# Substitutions at the interface of a minibinder and a PqqD family protein

The target is a PqqD family protein from Nitrospirota.

Target sequence: MPEFPLTGSSSDPEQAIDPTRLDRTVLCTSSDVQGTTMDGETVLLDLRTGRYYTLNRLGSVIWEHCAGQSTIADIHTAICERFEVAPERALDDLVMVVNELLQEGLLEQERR

Starting binder sequence: REPPPEGGAGVYRVPLIVVRRAGRLVVDEAAAERVSAARSAMSAASRRRAVRLLQILVAQNRPRLERFFQ

Co-folded model of the target and the binder:
């Protein structure tokens, strides 16, 4: 039996980002996820499930910074420097995207 | 600085079935249509790009995908 679930995994719940710890929360990508980017948009393939995801331009920038080196606060700063967006809106989008990627198992919170 | 995408940052979950055709793993055509429907504003160019990128990823990772489906 393959250990490659296609639907309904019971291990789906991931801890959401703690909004009081953005300055020390670091994320890294799952080793079973492969991605590639063209024209600022990204496709991810989860090799465990065969599912794929698309990230728009802003989501792609977020994903690029989730290599285990940047805190959420660092990523927020990078977004605000790169895009014409209000800082509050950028933070809301960032937290939302990260929580979705954690819920899908595409990201993991790094324990230091 | 650049304008942000309309509607903000987006992650779009698409249940995709990779199928075997003529001995090769390929992207399920229905999944490409579903991505387009889920993003009613997605351009044909962006949709074609997403499918092309996915086909590249599948081809680059075929040995690992084949192991998982054994």
């Amino acid at each position: 039996m393959p250990e490659f679930p296609l639907t309904g995994s019971s291990s789906d719940p991931e801890q959401a980002i703690d909004p009081t710890r953005l300055d020390r929360t670091v994320l890294c990508t799952s080793s079973d996820v492969q991605g590639t980017t063209m024209d600022g948009e990204t496709v991810l393939l989860d090799l465990r499930t065969g599912r794929y995801y698309t990230l728009n331009r802003l989501g792609s920038v977020i994903w690029e910074h989730c290599a285990g080196q940047s805190t959420i606060a660092d990523i927020h700063t990078a977004i605000c420097e790169r895009f014409e967006v209000a800082p509050e809106r950028a933070l809301d989008d960032l937290v939302m995207v990260v929580n979705e990627l954690l819920q899908e198992g595409l990201l993991e919170q790094e324990r230091r | 600085r650049e304008p942000p995408p309309e509607g903000g940052a987006g992650v779009y979950r698409v249940p995709l079935i990779v199928v075997r055709r003529a001995g090769r793993l390929v992207v399920d055509e229905a999944a490409a249509e579903r991505v387009s429907a889920a993003r009613s504003a997605m351009s044909a160019a962006s949709r074609r790009r997403a499918v092309r990128l996915l086909q590249i990823l599948v081809a680059q990772n075929r040995p690992r995908l084949e192991r998982f489906f054994q």

Every structure and outcome described here is a computed prediction, and binding has not been measured.

## The binder's loops and the end of its second helix

The first candidate combines G10R, in a binder loop, with F68L, in the second helix. The model finds it far more likely to bind than the starting sequence, which it cannot place reliably on the target. Binder R10 rests against target N56 and hydrogen-bonds to it through the backbone, while binder L68 lies against target R48 and T49. Because the substitutions arrive together, neither can take the credit alone. Both are carried forward, and this candidate becomes the parent sequence.

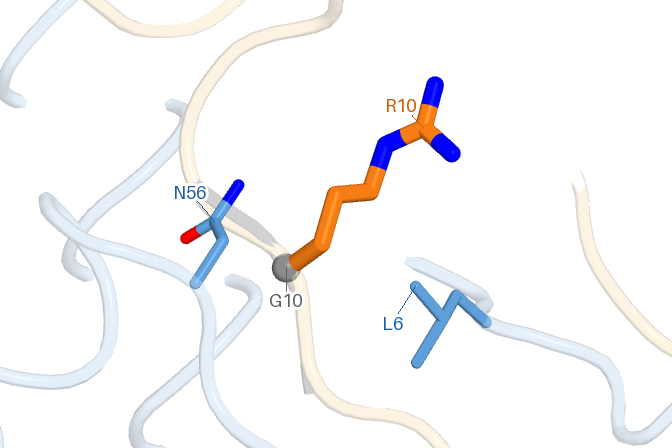
G10R beside target L6 and N56, with the old residue in gray, the new one in orange and the target's residues in blue. Only one of the repeated predictions is pictured each time, with dashes for its possible hydrogen bonds; the text follows the consensus of the predictions, so the two can differ.

F69M, near the binder's C terminus, lowers the predicted likelihood of binding. The phenylalanine ring covers target G50, whereas methionine finds no lasting partner. Glycine leaves its backbone exposed, and a flat ring probably suits that surface better than a flexible chain does. The parent sequence keeps F69.

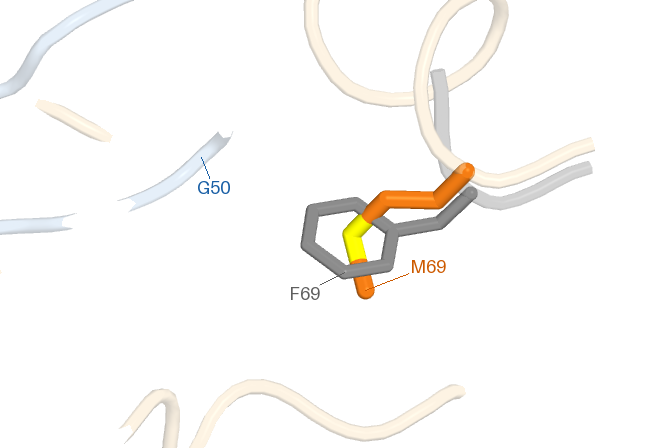
F69M shown with target G50.

With L16W in a loop and R64H in the second helix, the binder is less likely to bind, by the model. Binder L16 touches target G50 and Y52, but tryptophan keeps only Y52. Histidine at binder position 64 stays against target L47 and hydrogen-bonds to its backbone, yet gives up arginine's salt bridge with target D32. The bridge from binder R13 to target E104 also disappears. Either substitution could be responsible, and neither is kept.

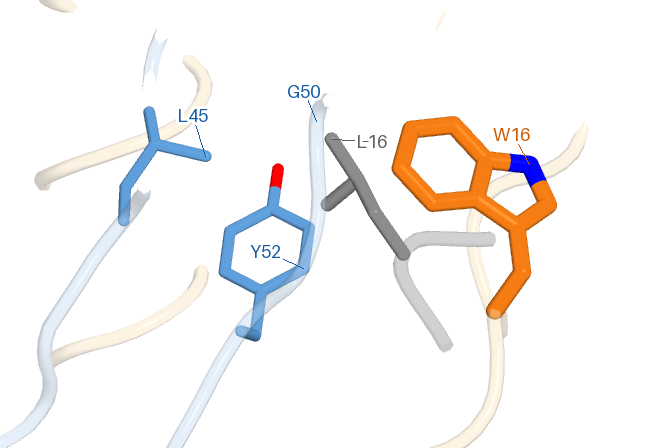
L16W near target L45, G50 and Y52.

The next candidate pairs E2D, in the N-terminal loop, with L68M, and is predicted to be less likely to bind. Binder E2 forms salt bridges with target R57 and R82. Aspartate, shorter by one methylene group, preserves the backbone hydrogen bonds but bridges only to R57. Binder M68 spreads onto target L47 and G50, and binder F69 loses its place on G50. Shorter reach and competition between neighbors are both plausible costs. The parent sequence is unchanged.

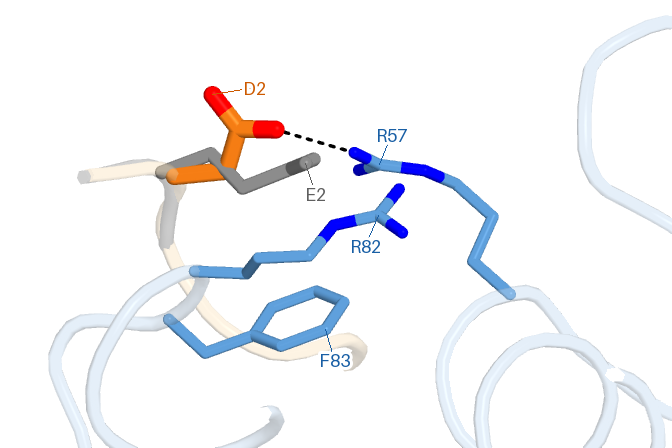
E2D with target R57, R82 and F83.

L65A, in the second helix, makes binding far less likely in the model. Binder L65 sits against target L45 and L47, a nonpolar patch well matched to another leucine. Alanine only grazes L47, and other contacts shift as well: binder L16 leaves target G50, and binder L68 leaves target R48. This lone substitution suggests that hydrophobic bulk here helps seat the helix, and L65 stays.

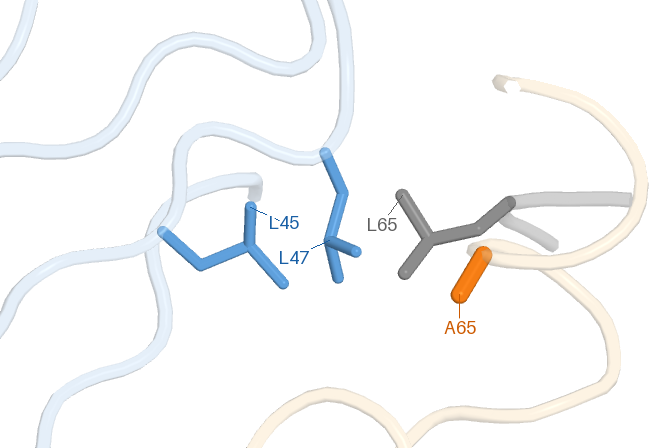
L65A opposite target L45 and L47.

## The binder's strand and the polar contacts on either side

Y12W, in the binder's first strand, comes with S46A, in the second helix, and the modelled chance of binding falls steeply. Tryptophan maintains the backbone pairing with target T54 and adds contact with target T54 and N56. Alanine lacks the hydroxyl through which binder S46 hydrogen-bonds to target E41, and binder R49 loses its salt bridge to that same glutamate. Disruption around E41 is a reasonable explanation, although the larger ring may also contribute. Both substitutions are dropped.

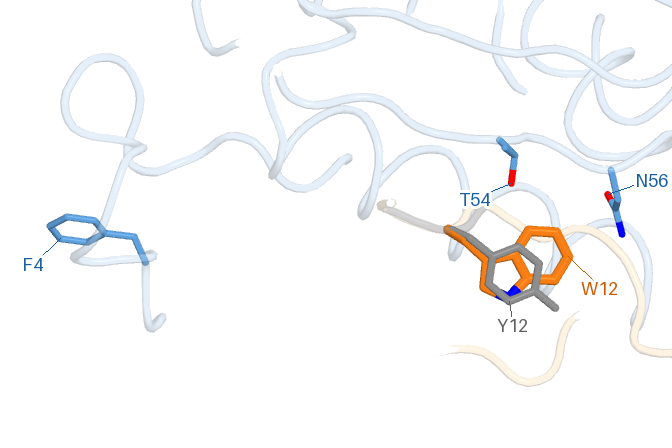
Y12W alongside target F4, T54 and N56.

The model rates the loop substitution A9E as less likely to bind than the parent sequence. Binder A9 tucks against target L58, and its backbone hydrogen-bonds to target D93. Glutamate does neither and merely brushes target N56, while binder G8 and R10 each lose a hydrogen bond to N56. A long, acidic side chain seems poorly suited to a place between a leucine and an aspartate. A9 is retained.

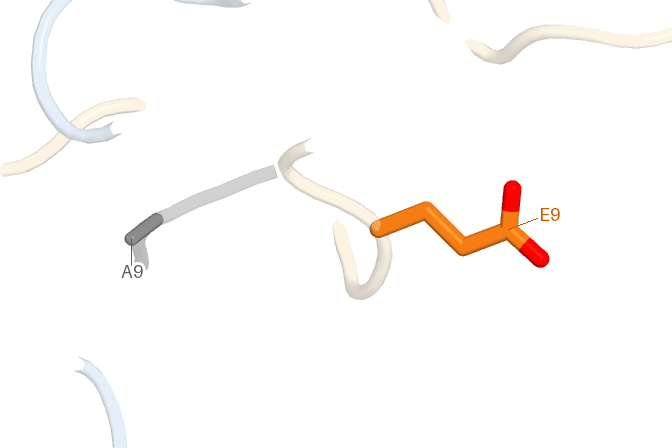
A9E, with the old binder superimposed on the new pose.

R52K, in the second helix, leaves the binder less likely to bind in the prediction. Binder R52 leans on target M38, but lysine makes no consistent contact, and binder R49 no longer fits closely against target E41. Since the charge is conserved, the difference may lie in arginine's longer reach and flat guanidinium group. The parent sequence keeps R52.

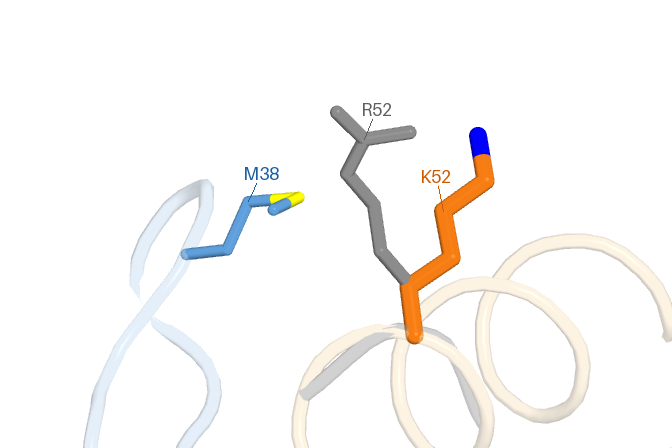
R52K next to target M38.

For R64T, the computed likelihood of binding goes down. Threonine still touches target L47, but it is short and neutral and cannot replace the salt bridge to target D32. Binder L68 also loses contact with target T49. Unlike R64H, this substitution is made alone, so it points more directly to the value of the charge pair. It is not carried forward.

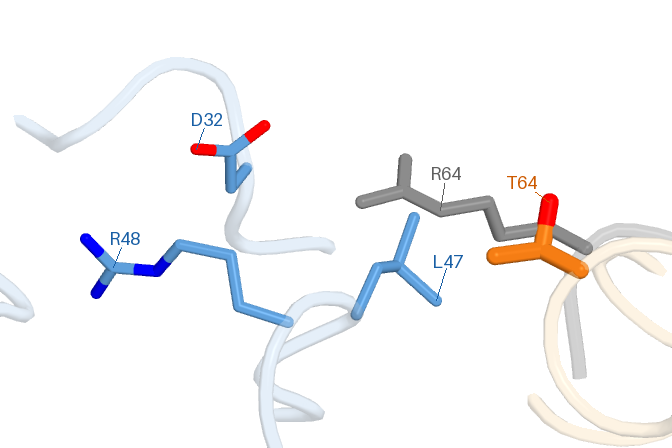
R64T with target D32, L47 and R48.

## The N-terminal loop and the face of the helix

A candidate carrying R1P is less likely to bind, according to the model. Binder R1 hydrogen-bonds to the backbone of target C80 and F83 and lies along target E81 through E84. Proline touches only F83 and E84, and binder P4 slips off target E84. Its ring may restrict the terminus in a way that unsettles the loop, though the contacts do not establish this. The parent sequence stands.

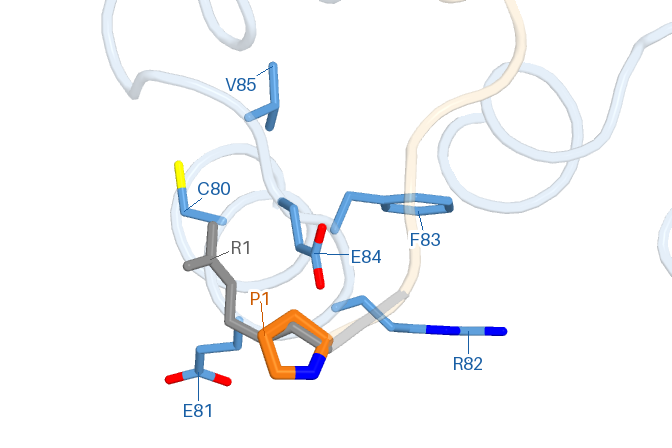
R1P beside the target stretch from C80 to V85.

Together, R13L in the strand and L57Y in the second helix make predicted binding far less likely. Leucine at binder position 13 removes a positive charge from beside target R51, but also removes the salt bridge to target E104. Binder L57 fits across target Q34, G35, T36, V43 and L45. Tyrosine keeps only T36 and V43 of these and reaches target Y52, perhaps because its ring is too large for the same seat. Binder S46 also loses its hydrogen bond to target E41. The two effects cannot be separated, and neither substitution is adopted.

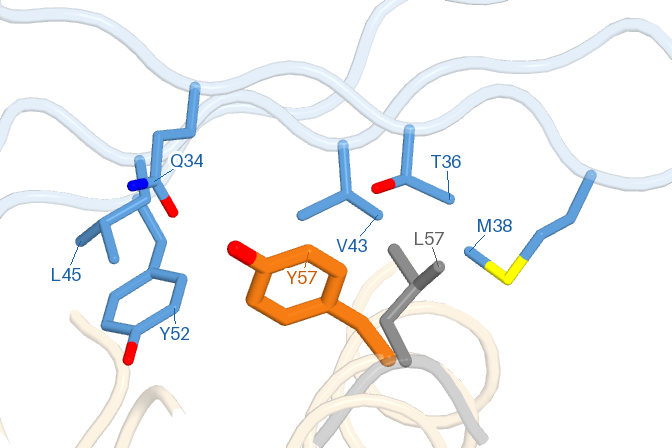
L57Y among target Q34, T36, M38, V43, L45 and Y52, with the old binder superimposed on the new pose.

R64V gives a binder that the model considers less likely to bind. Like the similarly shaped threonine, valine preserves contact with target L47 and forfeits the salt bridge with target D32. Neighboring binder L65 also comes away from L47. Nonpolar contact apparently does not make up for the charge pair, and R64 remains.

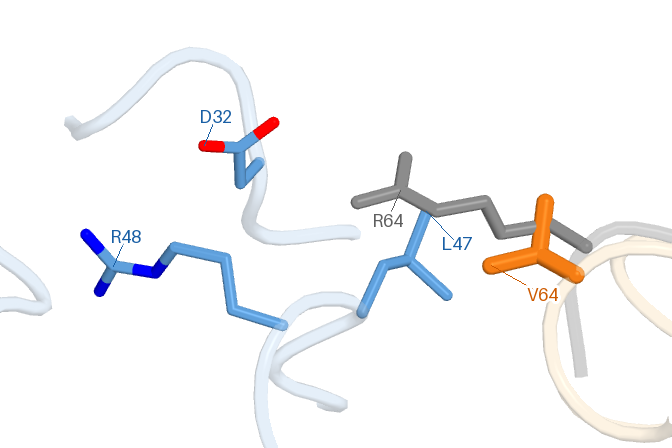
R64V near target D32, L47 and R48.

When R10M is combined with L68F, which restores the starting residue at 68, binding becomes far less likely by the model. Methionine reproduces arginine's contacts with target N56, whose hydrogen bonds use the binder's backbone. Binder F68 extends onto target L47 and G50, and binder F69 loses G50, as it did with L68M. That repetition hints at crowding near the helix end, but an effect of removing the charge at binder position 10 cannot be excluded. R10 and L68 both stay.

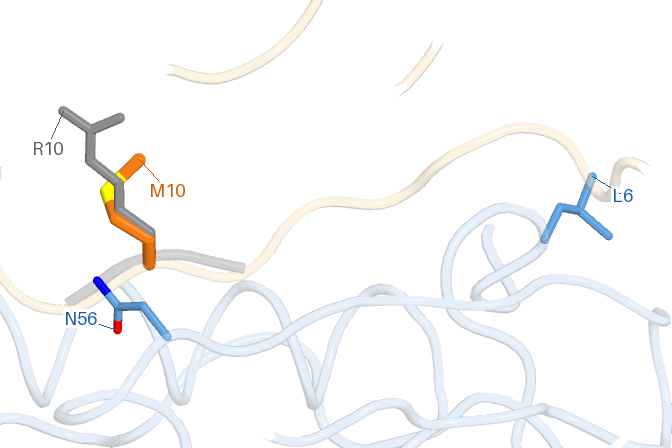
R10M shown with target L6 and N56.

G8N, in the N-terminal loop, reduces the modelled chance of binding. The backbone hydrogen bond to target N56 survives, but adjacent binder A9 loses its bond to target D93. Glycine takes up little room and allows unusual backbone angles, so a side chain here may disturb the placement of the next residue. The parent sequence keeps G8.

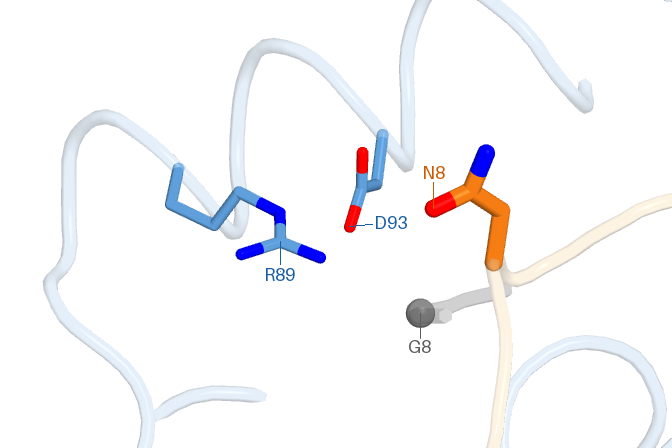
G8N near target R89 and D93.

With R1V, the candidate is predicted to be far more likely to bind. Valine gives up arginine's hydrogen bonds and touches only target F83 and E84. Proline had the same partners and the opposite outcome, so these local contacts do not explain the gain. Farther away, binder M42 picks up contacts with target E41, L55 and N56, which may reflect a better overall seating, although binder L53 leaves target T37. V1 is carried forward, joining R10 and L68 in the new parent sequence.

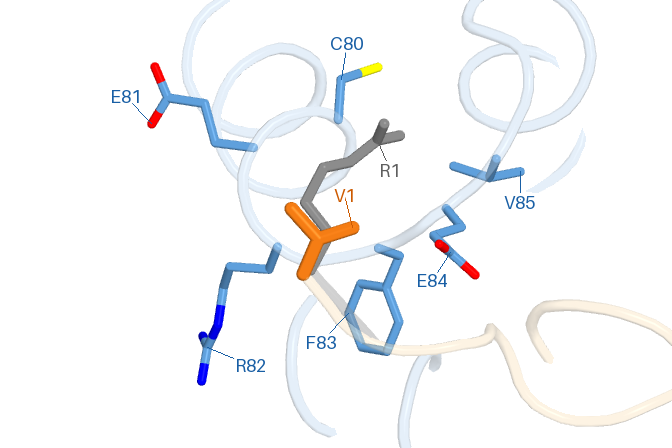
R1V beside the target stretch from C80 to V85.

## The target's strand edge and its flanking surfaces

Relative to this parent sequence, Y12H is far less likely to bind in the model. Histidine keeps the backbone pairing with target T54, so the direct contact offers no explanation. Elsewhere, binder M42 loses target E41 and L55, and binder P4 loses target E84. Tyrosine may help organize the binder around the interface in a way that the smaller, more polar ring cannot. Y12 is kept.

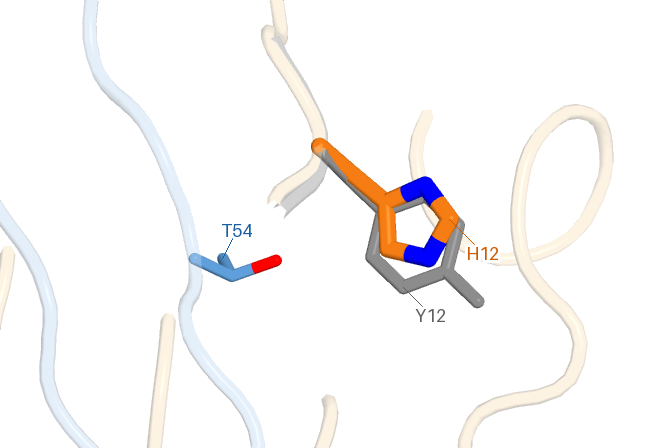
Y12H with target T54.

R64W sharply lowers the predicted likelihood of binding. Tryptophan covers target L45, L47 and G50 and hydrogen-bonds to the L47 backbone. However, like every other replacement tried here, it loses the salt bridge to target D32, and binder M42 also withdraws from target E41 and L55. A broader contact seems to be worth less at this position than a complementary charge. The substitution is discarded.

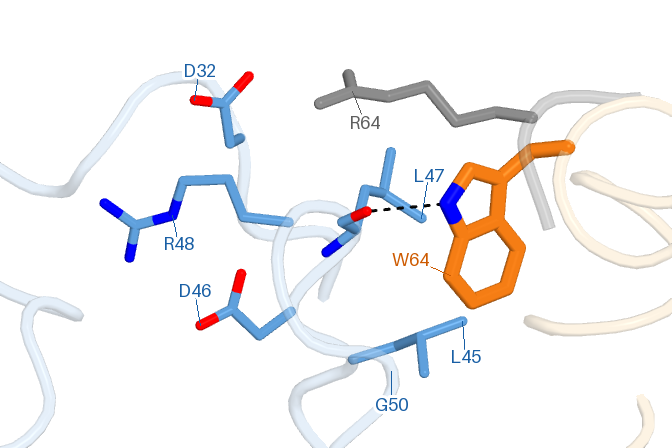
R64W among target D32, L45, D46, L47, R48 and G50.

The model judges G8I far less likely to bind. Isoleucine retains the backbone hydrogen bond to target N56 and adds contact with target L58 and D93. Meanwhile binder A9 loses its hold on D93, and binder P5 leaves target N56. Both replacements of this glycine thus break the bond from A9 to D93, which suggests that the loop accommodates a side chain here only at its neighbors' expense. G8 stays.

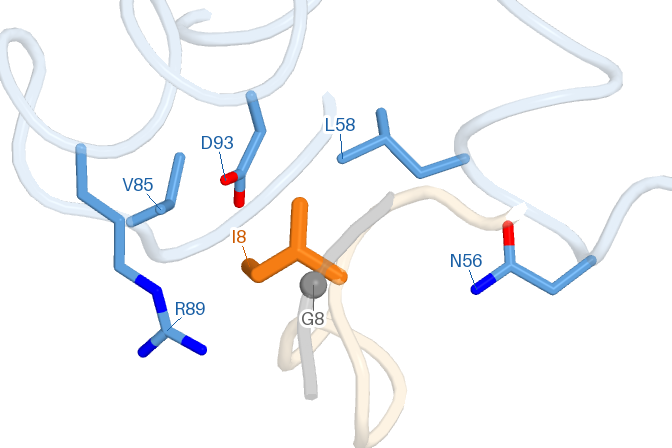
G8I surrounded by target N56, L58, V85, R89 and D93.

L65H and F69R, both in the second helix, yield a candidate that is computed to be far less likely to bind. In the parent sequence, L65 meets target L45 and L47, and F69 covers target G50. The candidate cannot be positioned with confidence, so its contacts are unknown. Polar side chains are probably a poor match for this largely nonpolar surface, though the share of each is unresolved. Neither is kept.

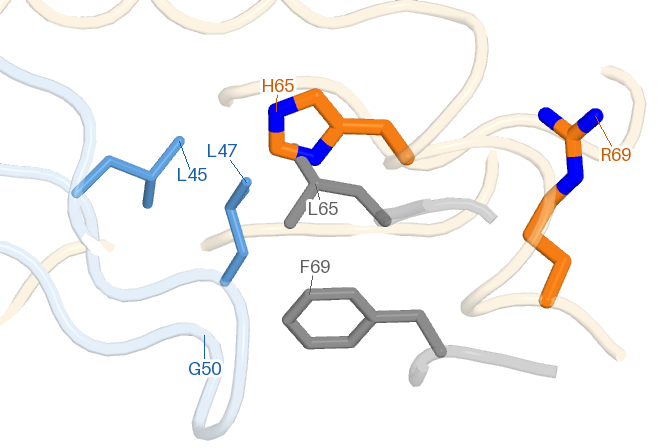
L65H and F69R with target L45, L47 and G50, the candidate being superimposed on the parent's pose.

## What the target wants from a binder

The best design carries R1V, G10R and F68L. Its interface is confidently predicted, and by the model it is far more likely to bind than the starting sequence.

Final binder sequence: VEPPPEGGARVYRVPLIVVRRAGRLVVDEAAAERVSAARSAMSAASRRRAVRLLQILVAQNRPRLERLFQ

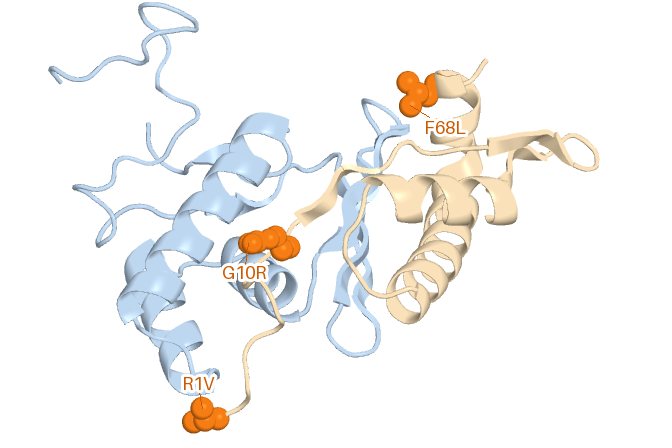
The whole final complex, with the target in pale blue, the binder in pale orange and the side chains that differ from the start as orange spheres.

The predictions favor a binder that engages the target with a loop, a strand and a helix. In the loop, they favor valine at position 1 against target F83 and E84, glutamate at 2 near target R57, and the small G8 and A9 beside target N56 and D93. Binder R10, Y12 and V14 pair through their backbones with target N56, T54 and Y52, with tyrosine preferred over histidine at 12.

Along the helix, the favored design sets leucines at 57, 65 and 68 across the target surface running from Q34 to T49, and lays the ring of F69 on target G50. Polar contacts border this surface: binder S46 and R49 meet target E41, and binder R64 bridges to target D32. Single substitutions support R52, R64, L65 and F69, whereas the evidence for E2, R10, R13, L16, S46, L57 and L68 comes only from paired changes.

The predictions disfavor adding bulk at binder position 8, placing a long acidic side chain at 9, shrinking the leucine at 65 and giving up the positive charge at 64. They also caution against choosing a larger side chain simply because it touches more of the target.